Nanobody design against ribosomal silencing factor RsfS

The starting design was a 118-residue nanobody (VHH) modelled against ribosomal silencing factor RsfS from Gammaproteobacteria. Every structure and outcome here reflects a prediction model's view of the interface rather than a measurement.

Target sequence: MKKDSGKLKKLIIKILDDLKIEEIVALDVKPLTSITDFMIIGTGRSSRHIQSAAEKLIDEARKQGYRHLTLESDKGLGWTLVDFNDAIVHLMLPEARQLYALEKLWGTEKK

Starting binder: EVQLVESGGGLVQPGGSLRLSCTASGMIAFFKSMGWYRQAPGNQRELAATISYLGVTNYADSVKGRFTISRDKNTVYLQMNSLKPEDTAVYYCHLEKYARGGGTVDYWGQGTQVTVSS

Co-folded model of the target and the binder:
């Protein structure tokens, strides 16, 4: 059965917004990769906020029938990742988001 | 610590094919690229093929059209077709992982021998 990754994307964005994650951007990466359909990037205020938001995101998504595959965190990078297979969520501190510039890298990365 | 486990090397006749695989042991995230470098006897290690986190590929001119790199989560594959004696080398899996301060750090596999000989 083909899963509607657009529903997952919209759900994640709503949950992250409720959790006060800011500057949420969803990139459709289906044309670029088979790894996932969407990369969703958002900014948290602190490492604790990011970690808490990731854990709550996982719980709320599970209540709606979406189970995550992995949760990865690196406090030194200021970066936490949640992989839902059809979407990968990147929660970053402001400094990390600017430094690694994923939106520019992935938005300009062409075949 | 990330460990890269390679397989698929061996001895093959010219014109043959091999498929290399490399799996990152442990949980890897926050990486820029994975790929394969090769080193023939007496030479420097050189890029053969890389694939970015989003699947953008890069190939050395000497292998373009014959090698195909692909990725499935933490595993990368190098399909090597139309092999030539010049492809004989040790092939090393490579991971380019983001490091604190904006740079990257390299992780290398142990290497797997590919020998193309009649």
């Amino acid at each position: 059965m083909k899963k509607d990754s657009g529903k997952l994307k919209k759900l994640i964005i709503k949950i992250l917004d409720d959790l006060k994650i800011e500057e949420i951007v969803a990139l459709d990466v289906k044309p670029l990769t088979s790894i996932t359909d969407f990369m969703i990037i958002g900014t948290g205020r602190s490492s604790r906020h990011i970690q808490s938001a990731a854990e709550k995101l996982i719980d709320e998504a599970r209540k709606q029938g979406y189970r995550h595959l992995t949760l990865e965190s690196d406090k030194g990078l200021g970066w936490t990742l949640v992989d839902f297979n059809d979407a990968i969520v990147h929660l970053m501190l402001p400094e990390a988001r600017q430094l690694y510039a994923l939106e520019k890298l992935w938005g300009t990365e062409k075949k | 610590e990330v460990q890269l486990v390679e397989s698929g090397g061996g001895l093959v006749q010219p014109g043959g094919s091999l498929r290399l695989s490399c799996t990152a042991s442990g949980m890897i995230a926050f990486f820029k690229s994975m790929g394969w470098y090769r080193q023939a006897p007496g030479n420097q290690r050189e890029l053969a093929a890389t694939i970015s986190y989003l699947g953008v590929t890069n190939y050395a001119d000497s292998v373009k059209g014959r090698f195909t790199i692909s990725r499935d989560k933490n595993t990368v594959y190098l399909q090597m077709n139309s092999l030539k004696p010049e492809d004989t080398a040790v092939y090393y899996c490579h991971l380019e992982k983001y490091a604190r301060g904006g740079g990257t750090v390299d992780y290398w596999g142990q290497g797997t021998q590919v020998t193309v000989s009649s």

Numbering runs sequentially along each chain, without an antibody scheme. In the binder's CDR1, Phe30 lay against target Glu72, Ser73, Asp74, Leu77, Trp79, Thr80 and Leu81, with Ala29 also on Glu72. In CDR2, Tyr53 and Leu54 covered target Met39 and Trp106, Leu54 made a backbone hydrogen bond to target Thr33, and Ser52 hydrogen-bonded to target Glu109. In CDR3, Tyr98 rested on target Trp79 and Tyr100, Ala99 made a backbone hydrogen bond to that tyrosine, and Arg100 met target Gly76. From the framework, Arg71 touched target Ile35 and Lys73 formed a salt bridge with target Asp83. Each trial made replacements in the best design so far, called the parent.

Trial 1 tried I28G, and predicted binding rose sharply. Isoleucine and glycine alike only grazed target Glu72, but binder Ala29 gained a backbone hydrogen bond to that glutamate. Binder Lys32 and Leu54 also gained packing against target Leu105 and Thr33, respectively. Glycine's backbone freedom may have let CDR1 settle more closely. This variant became the parent.

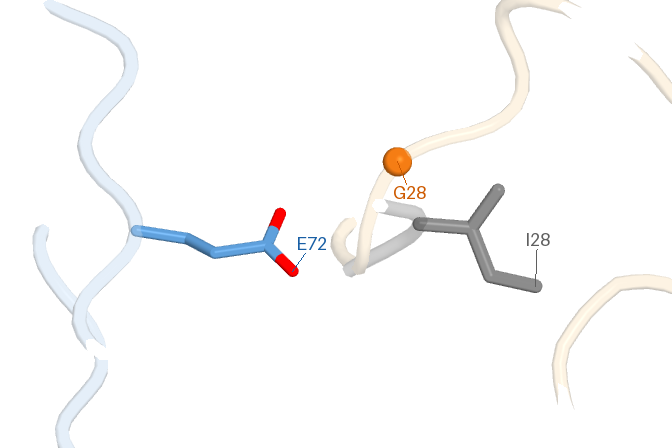
I28G beside target Glu72, with the old side chain in gray, the new one in orange and target residues in blue. These views use one predicted model apiece and draw its polar contacts as dashes; some don't hold up in repeat predictions, and the text doesn't count them.

Trial 2 compared Y98F with the parent, and computed binding was about level. Phenylalanine kept the contacts with target Trp79 and Tyr100 and added Leu105, suggesting that the ring mattered more than the hydroxyl. The parent kept Tyr98.

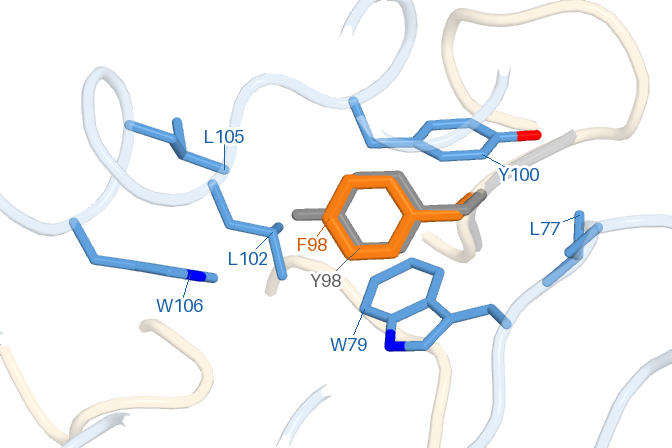
Y98F among target residues including Trp79, Tyr100 and Leu105.

For the F30L variant in trial 3, predicted binding deteriorated greatly. Leucine still reached target Glu72, Trp79 and Leu81 but lost Ser73, Asp74 and Leu77, and binder Lys32 came off target Leu105. A smaller, branched side chain apparently could not cover the surface that the flat ring did. Phe30 stayed.

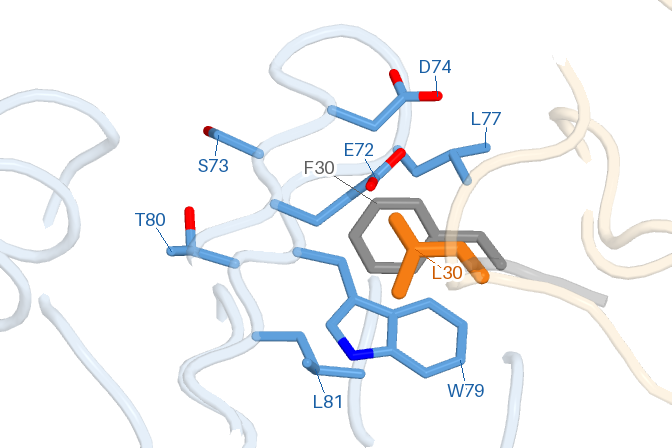
F30L with target Glu72, Ser73, Asp74, Leu77, Trp79, Thr80 and Leu81.

In trial 4, the model indicated that Y98R weakened the interface. The binder adopted a different pose, with Arg98 away from target Trp79 and Tyr100. It instead lay on target Leu69, formed a salt bridge with Asp83 and hydrogen-bonded to Ile35 and Asn85. These polar contacts seemingly did not make up for the lost aromatic packing, and the replacement was dropped.

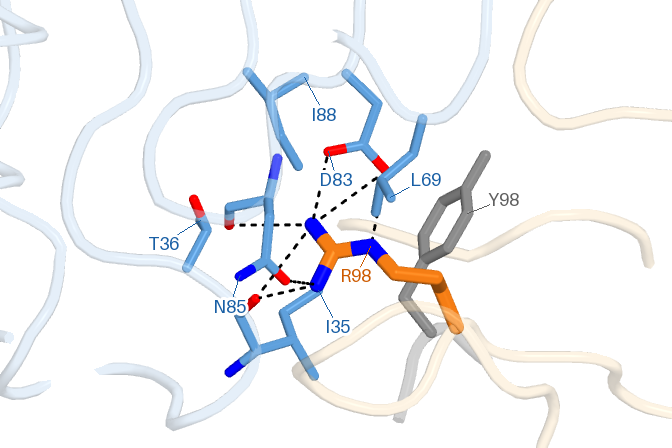
Y98R near target Ile35, Leu69, Asp83 and Asn85, with the old binder laid onto the new pose.

With L54A applied in trial 5, binding was expected to go down. Alanine still touched target Trp106 but lost both the packing and the backbone hydrogen bond with Thr33, although binder Tyr53 picked up target His90. Leucine's bulk probably helped seat the CDR2 backbone, and it was retained.

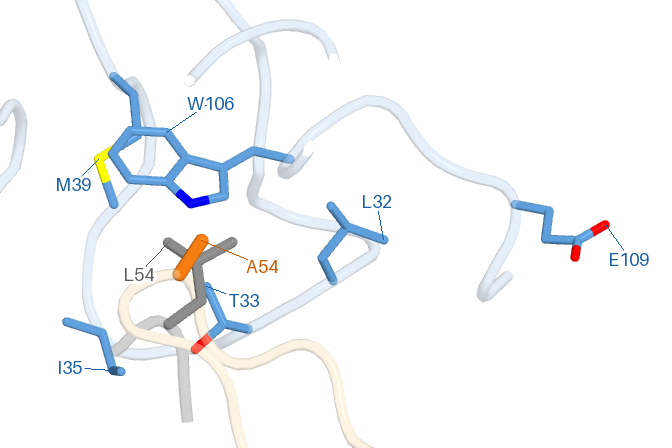
L54A with target residues including Thr33, Met39 and Trp106.

Trial 6 tried G102V, and binding rose, according to the model. The glycine had skimmed target Leu99 and Tyr100, the valine skimmed only Leu99, and binder Ala29 lost its hydrogen bond to target Glu72. The contacts did not explain the gain, though valine may have restrained a glycine-rich CDR3. G102V was carried forward with I28G.

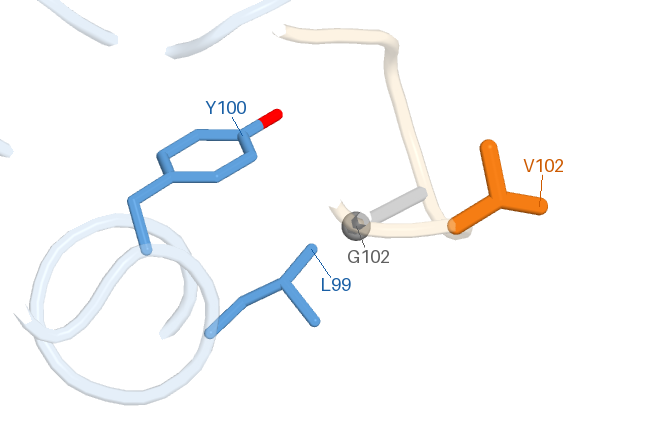
G102V beside target Leu99 and Tyr100.

Trial 7 set R100F against the new parent, and the computed outcome was strongly negative for binding. Both side chains lay against target Gly76, so the contacts gave no clear cause. A flexible, charged residue may suit this spot better than a hydrophobic ring. The binder kept Arg100.

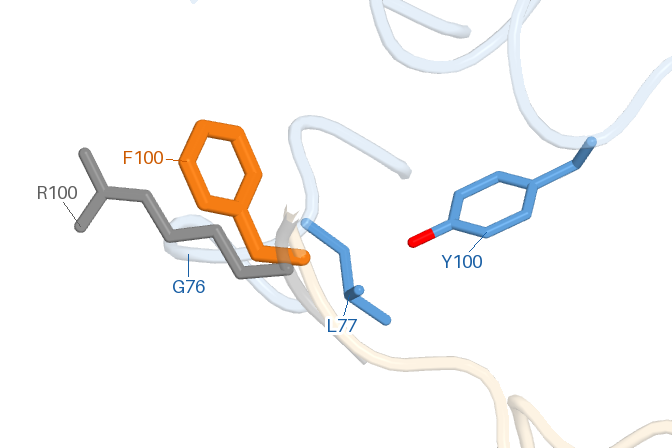
R100F with target Gly76, Leu77 and Tyr100.

For the variant carrying Y53D and G103D in trial 8, predicted binding improved. Tyr53 had packed against target Met39 and Trp106, whereas Asp53 only brushed Ile35 and Trp106. Binder Ser52 and Val56 now both met target Trp106, while binder position 103 remained at the fringe of target Leu99 and Tyr100. Removing the ring may have let CDR2 close around the tryptophan, but neither replacement could be credited alone. Both entered the parent.

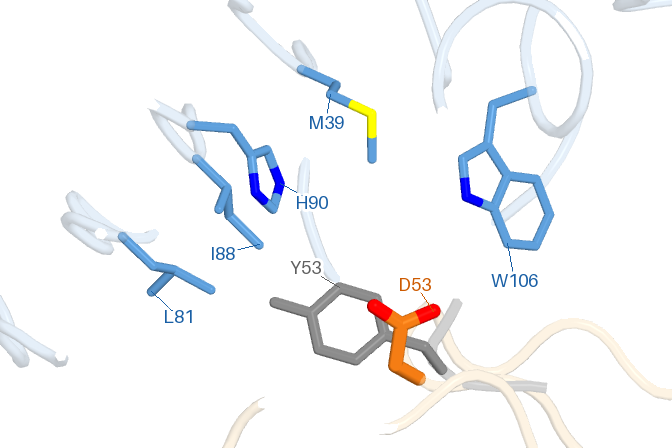
Y53D with target Met39, Leu81, Ile88, His90 and Trp106.

In trial 9, the model indicated that L54R with D103E greatly weakened the interface. The parent's Leu54 had engaged target Thr33, Met39 and Trp106, and its Asp103 had made only marginal contact. The variant could not be placed reliably at all. A charge on that hydrophobic patch seemed the likelier cause, though the replacements were not separated. Neither was kept.

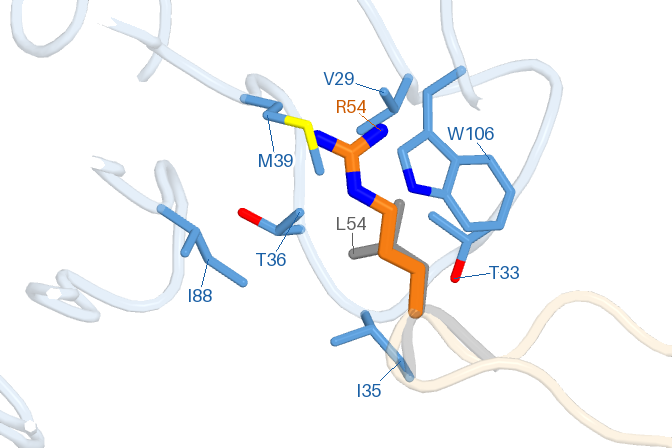
L54R near target Thr33, Met39 and Trp106, with the variant laid onto the earlier design's pose.

With D53S applied in trial 10, binding was expected to stay roughly flat. Serine, like aspartate, made only glancing contact with target Ile35 and Trp106, so the negative charge appeared dispensable. The parent kept Asp53.

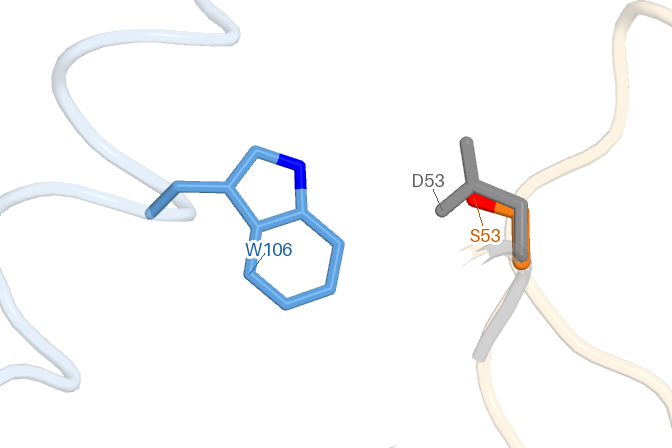
D53S beside target Trp106.

Trial 11 tried L54Y, and modelled binding dropped. Tyrosine preserved leucine's contacts with target Thr33, Met39 and Trp106, added packing against Ile88 and His90, and hydrogen-bonded to His90. These richer contacts did not account for the loss, though fitting the larger ring may have carried a cost. Leu54 stayed.

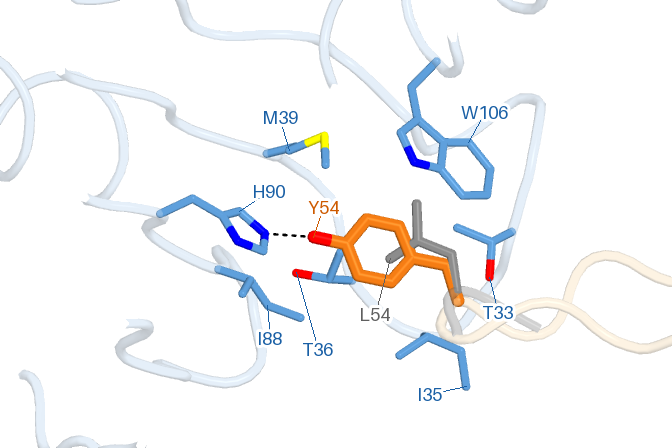
L54Y with target residues including Thr33, Met39, Ile88, His90 and Trp106.

Trial 12 compared Y98R plus V102L with the parent, and computed binding was far poorer. The pose shifted. Arg98 lay along target Leu77, Trp79 and Tyr100 and formed a salt bridge with target Glu103, but sat near the like charge of Lys104. Binder Leu102 packed against target Leu99, binder Asp53 and Leu54 engaged target Lys104, and binder Ala29 regained its hydrogen bond. Meanwhile, target Leu105 lost binder Lys32, and target Trp106 lost binder Ser52 and Leu54. That lost packing plausibly outweighed the gains, and the pair was discarded.

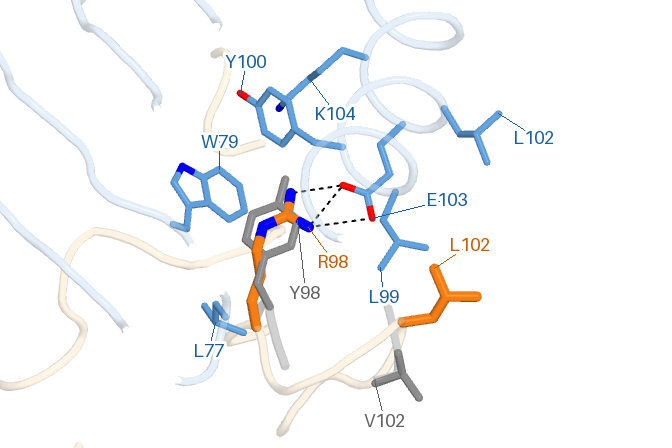
Y98R and V102L with target residues including Trp79, Leu99, Tyr100, Glu103 and Lys104.

For Y98R alone on the same parent, in trial 13, predicted binding deteriorated severely. With the tyrosine gone from target Trp79 and Tyr100, the model found no dependable arrangement. Arginine was thus enough for a large loss without V102L, and Tyr98 was retained.

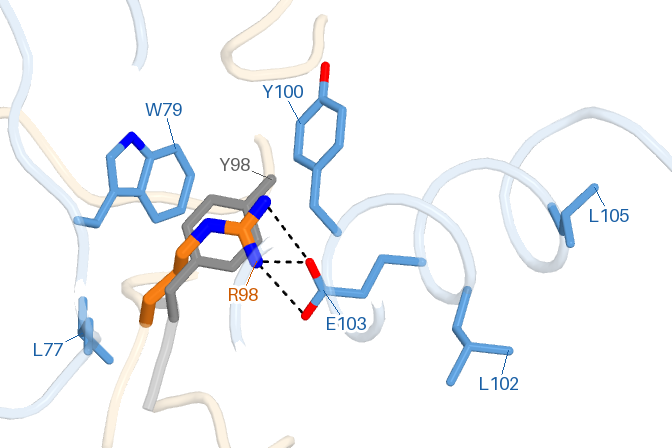
Y98R with target residues including Leu77, Trp79, Tyr100 and Glu103.

In trial 14, the model indicated that F30H weakened the interface drastically. Phe30 had spanned the target surface around Leu77, Trp79 and Leu81, whereas the variant's placement was uncertain. Histidine is flat but smaller and more polar, so together with F30L this suggested a need for both size and hydrophobicity. The parent was unchanged.

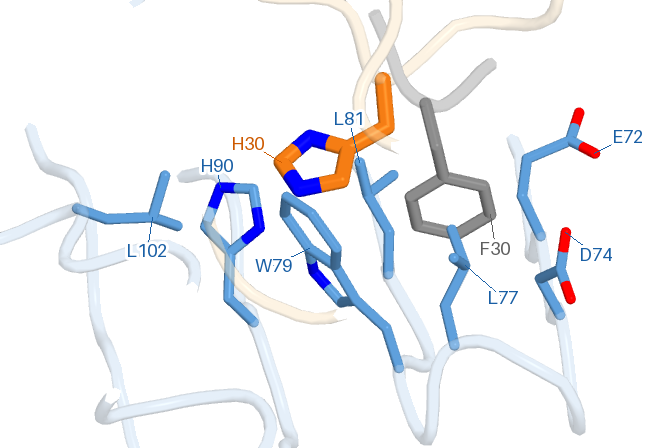
F30H near target Leu77, Trp79 and Leu81, with the variant laid onto the earlier design's pose.

With D53N and G101A applied in trial 15, binding was expected to fall steeply. Binder position 53 still only grazed target Ile35 and Trp106, as position 101 did Leu99 and Tyr100, but binder Val56 lost its packing with target Trp106. Since serine had been tolerated at 53, a need for glycine's flexibility at 101 was plausible, though untested alone. Neither replacement was kept.

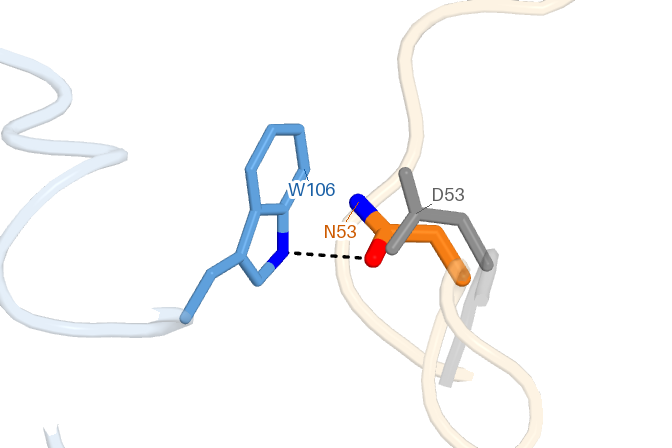
D53N beside target Trp106.

Trial 16 tried S52P, and binding dropped sharply in the model. Serine had rested on target Trp106, while proline made no lasting contact. Binder Val56 also left Trp106, and binder Leu54 lost its hydrogen bond to target Thr33. Proline's constrained backbone probably distorted CDR2, and Ser52 stayed.

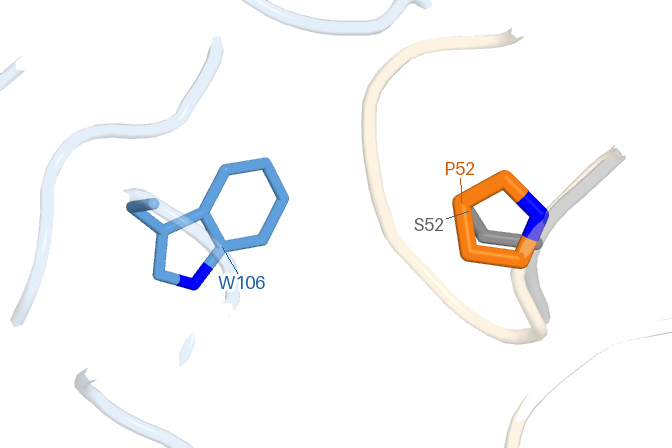
S52P beside target Trp106.

Trial 17 set Y98I against the parent, and the computed effect on binding was strongly negative. No trustworthy pose emerged. Isoleucine is hydrophobic, but its branched shape presumably could not replace a ring against target Trp79 and Tyr100. The replacement was dropped.

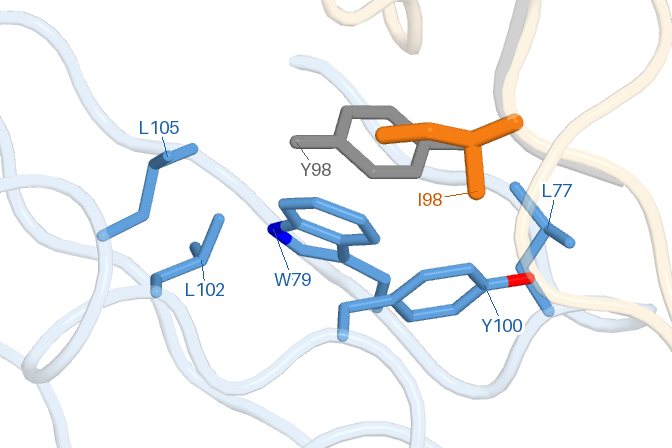
Y98I with target Leu77, Trp79, Tyr100, Leu102 and Leu105.

The best design overall came from trial 8 and carried I28G, Y53D, G102V and G103D. Its predicted binding was far better than the starting design's, and its interface was modelled with confidence.

Final binder: EVQLVESGGGLVQPGGSLRLSCTASGMGAFFKSMGWYRQAPGNQRELAATISDLGVTNYADSVKGRFTISRDKNTVYLQMNSLKPEDTAVYYCHLEKYARGVDTVDYWGQGTQVTVSS

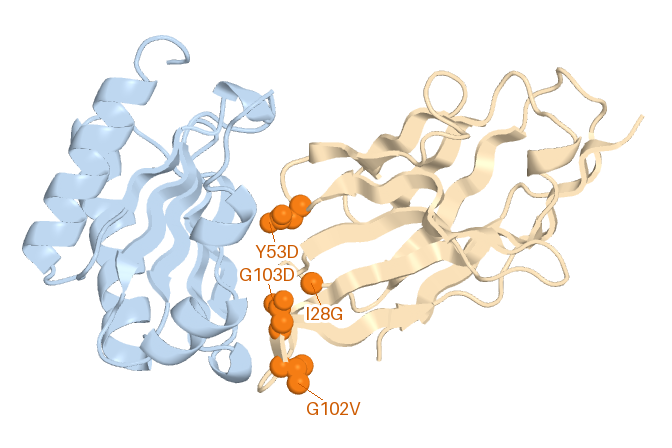
The whole final complex, with the target pale blue, the binder pale orange and side chains that differ from the start as orange spheres.

The predictions favored a binder built around two aromatic rings and a leucine. Phe30 covered target Leu77, Trp79 and Leu81, where leucine and histidine fared far worse. Position 98 needed tyrosine or phenylalanine against target Trp79 and Tyr100. Leu54 fitted target Met39 and Trp106, with a backbone hydrogen bond to Thr33, better than either alanine or tyrosine. In support, binder Ser52 and Val56 met target Trp106, Lys32 met target Leu105, Ala99 hydrogen-bonded to target Tyr100, and Arg100 lay on target Gly76.

The predicted gains came from around these anchors: glycine at 28, valine at 102, and aspartates introduced together at 53 and 103, with serine serving about as well at 53. The predictions disfavored arginine or isoleucine at 98, proline at 52, phenylalanine at 100, and the pairs L54R with D103E and D53N with G101A. They favored keeping the anchors' hydrophobic fit over replacing an anchor to gain a salt bridge or hydrogen bond.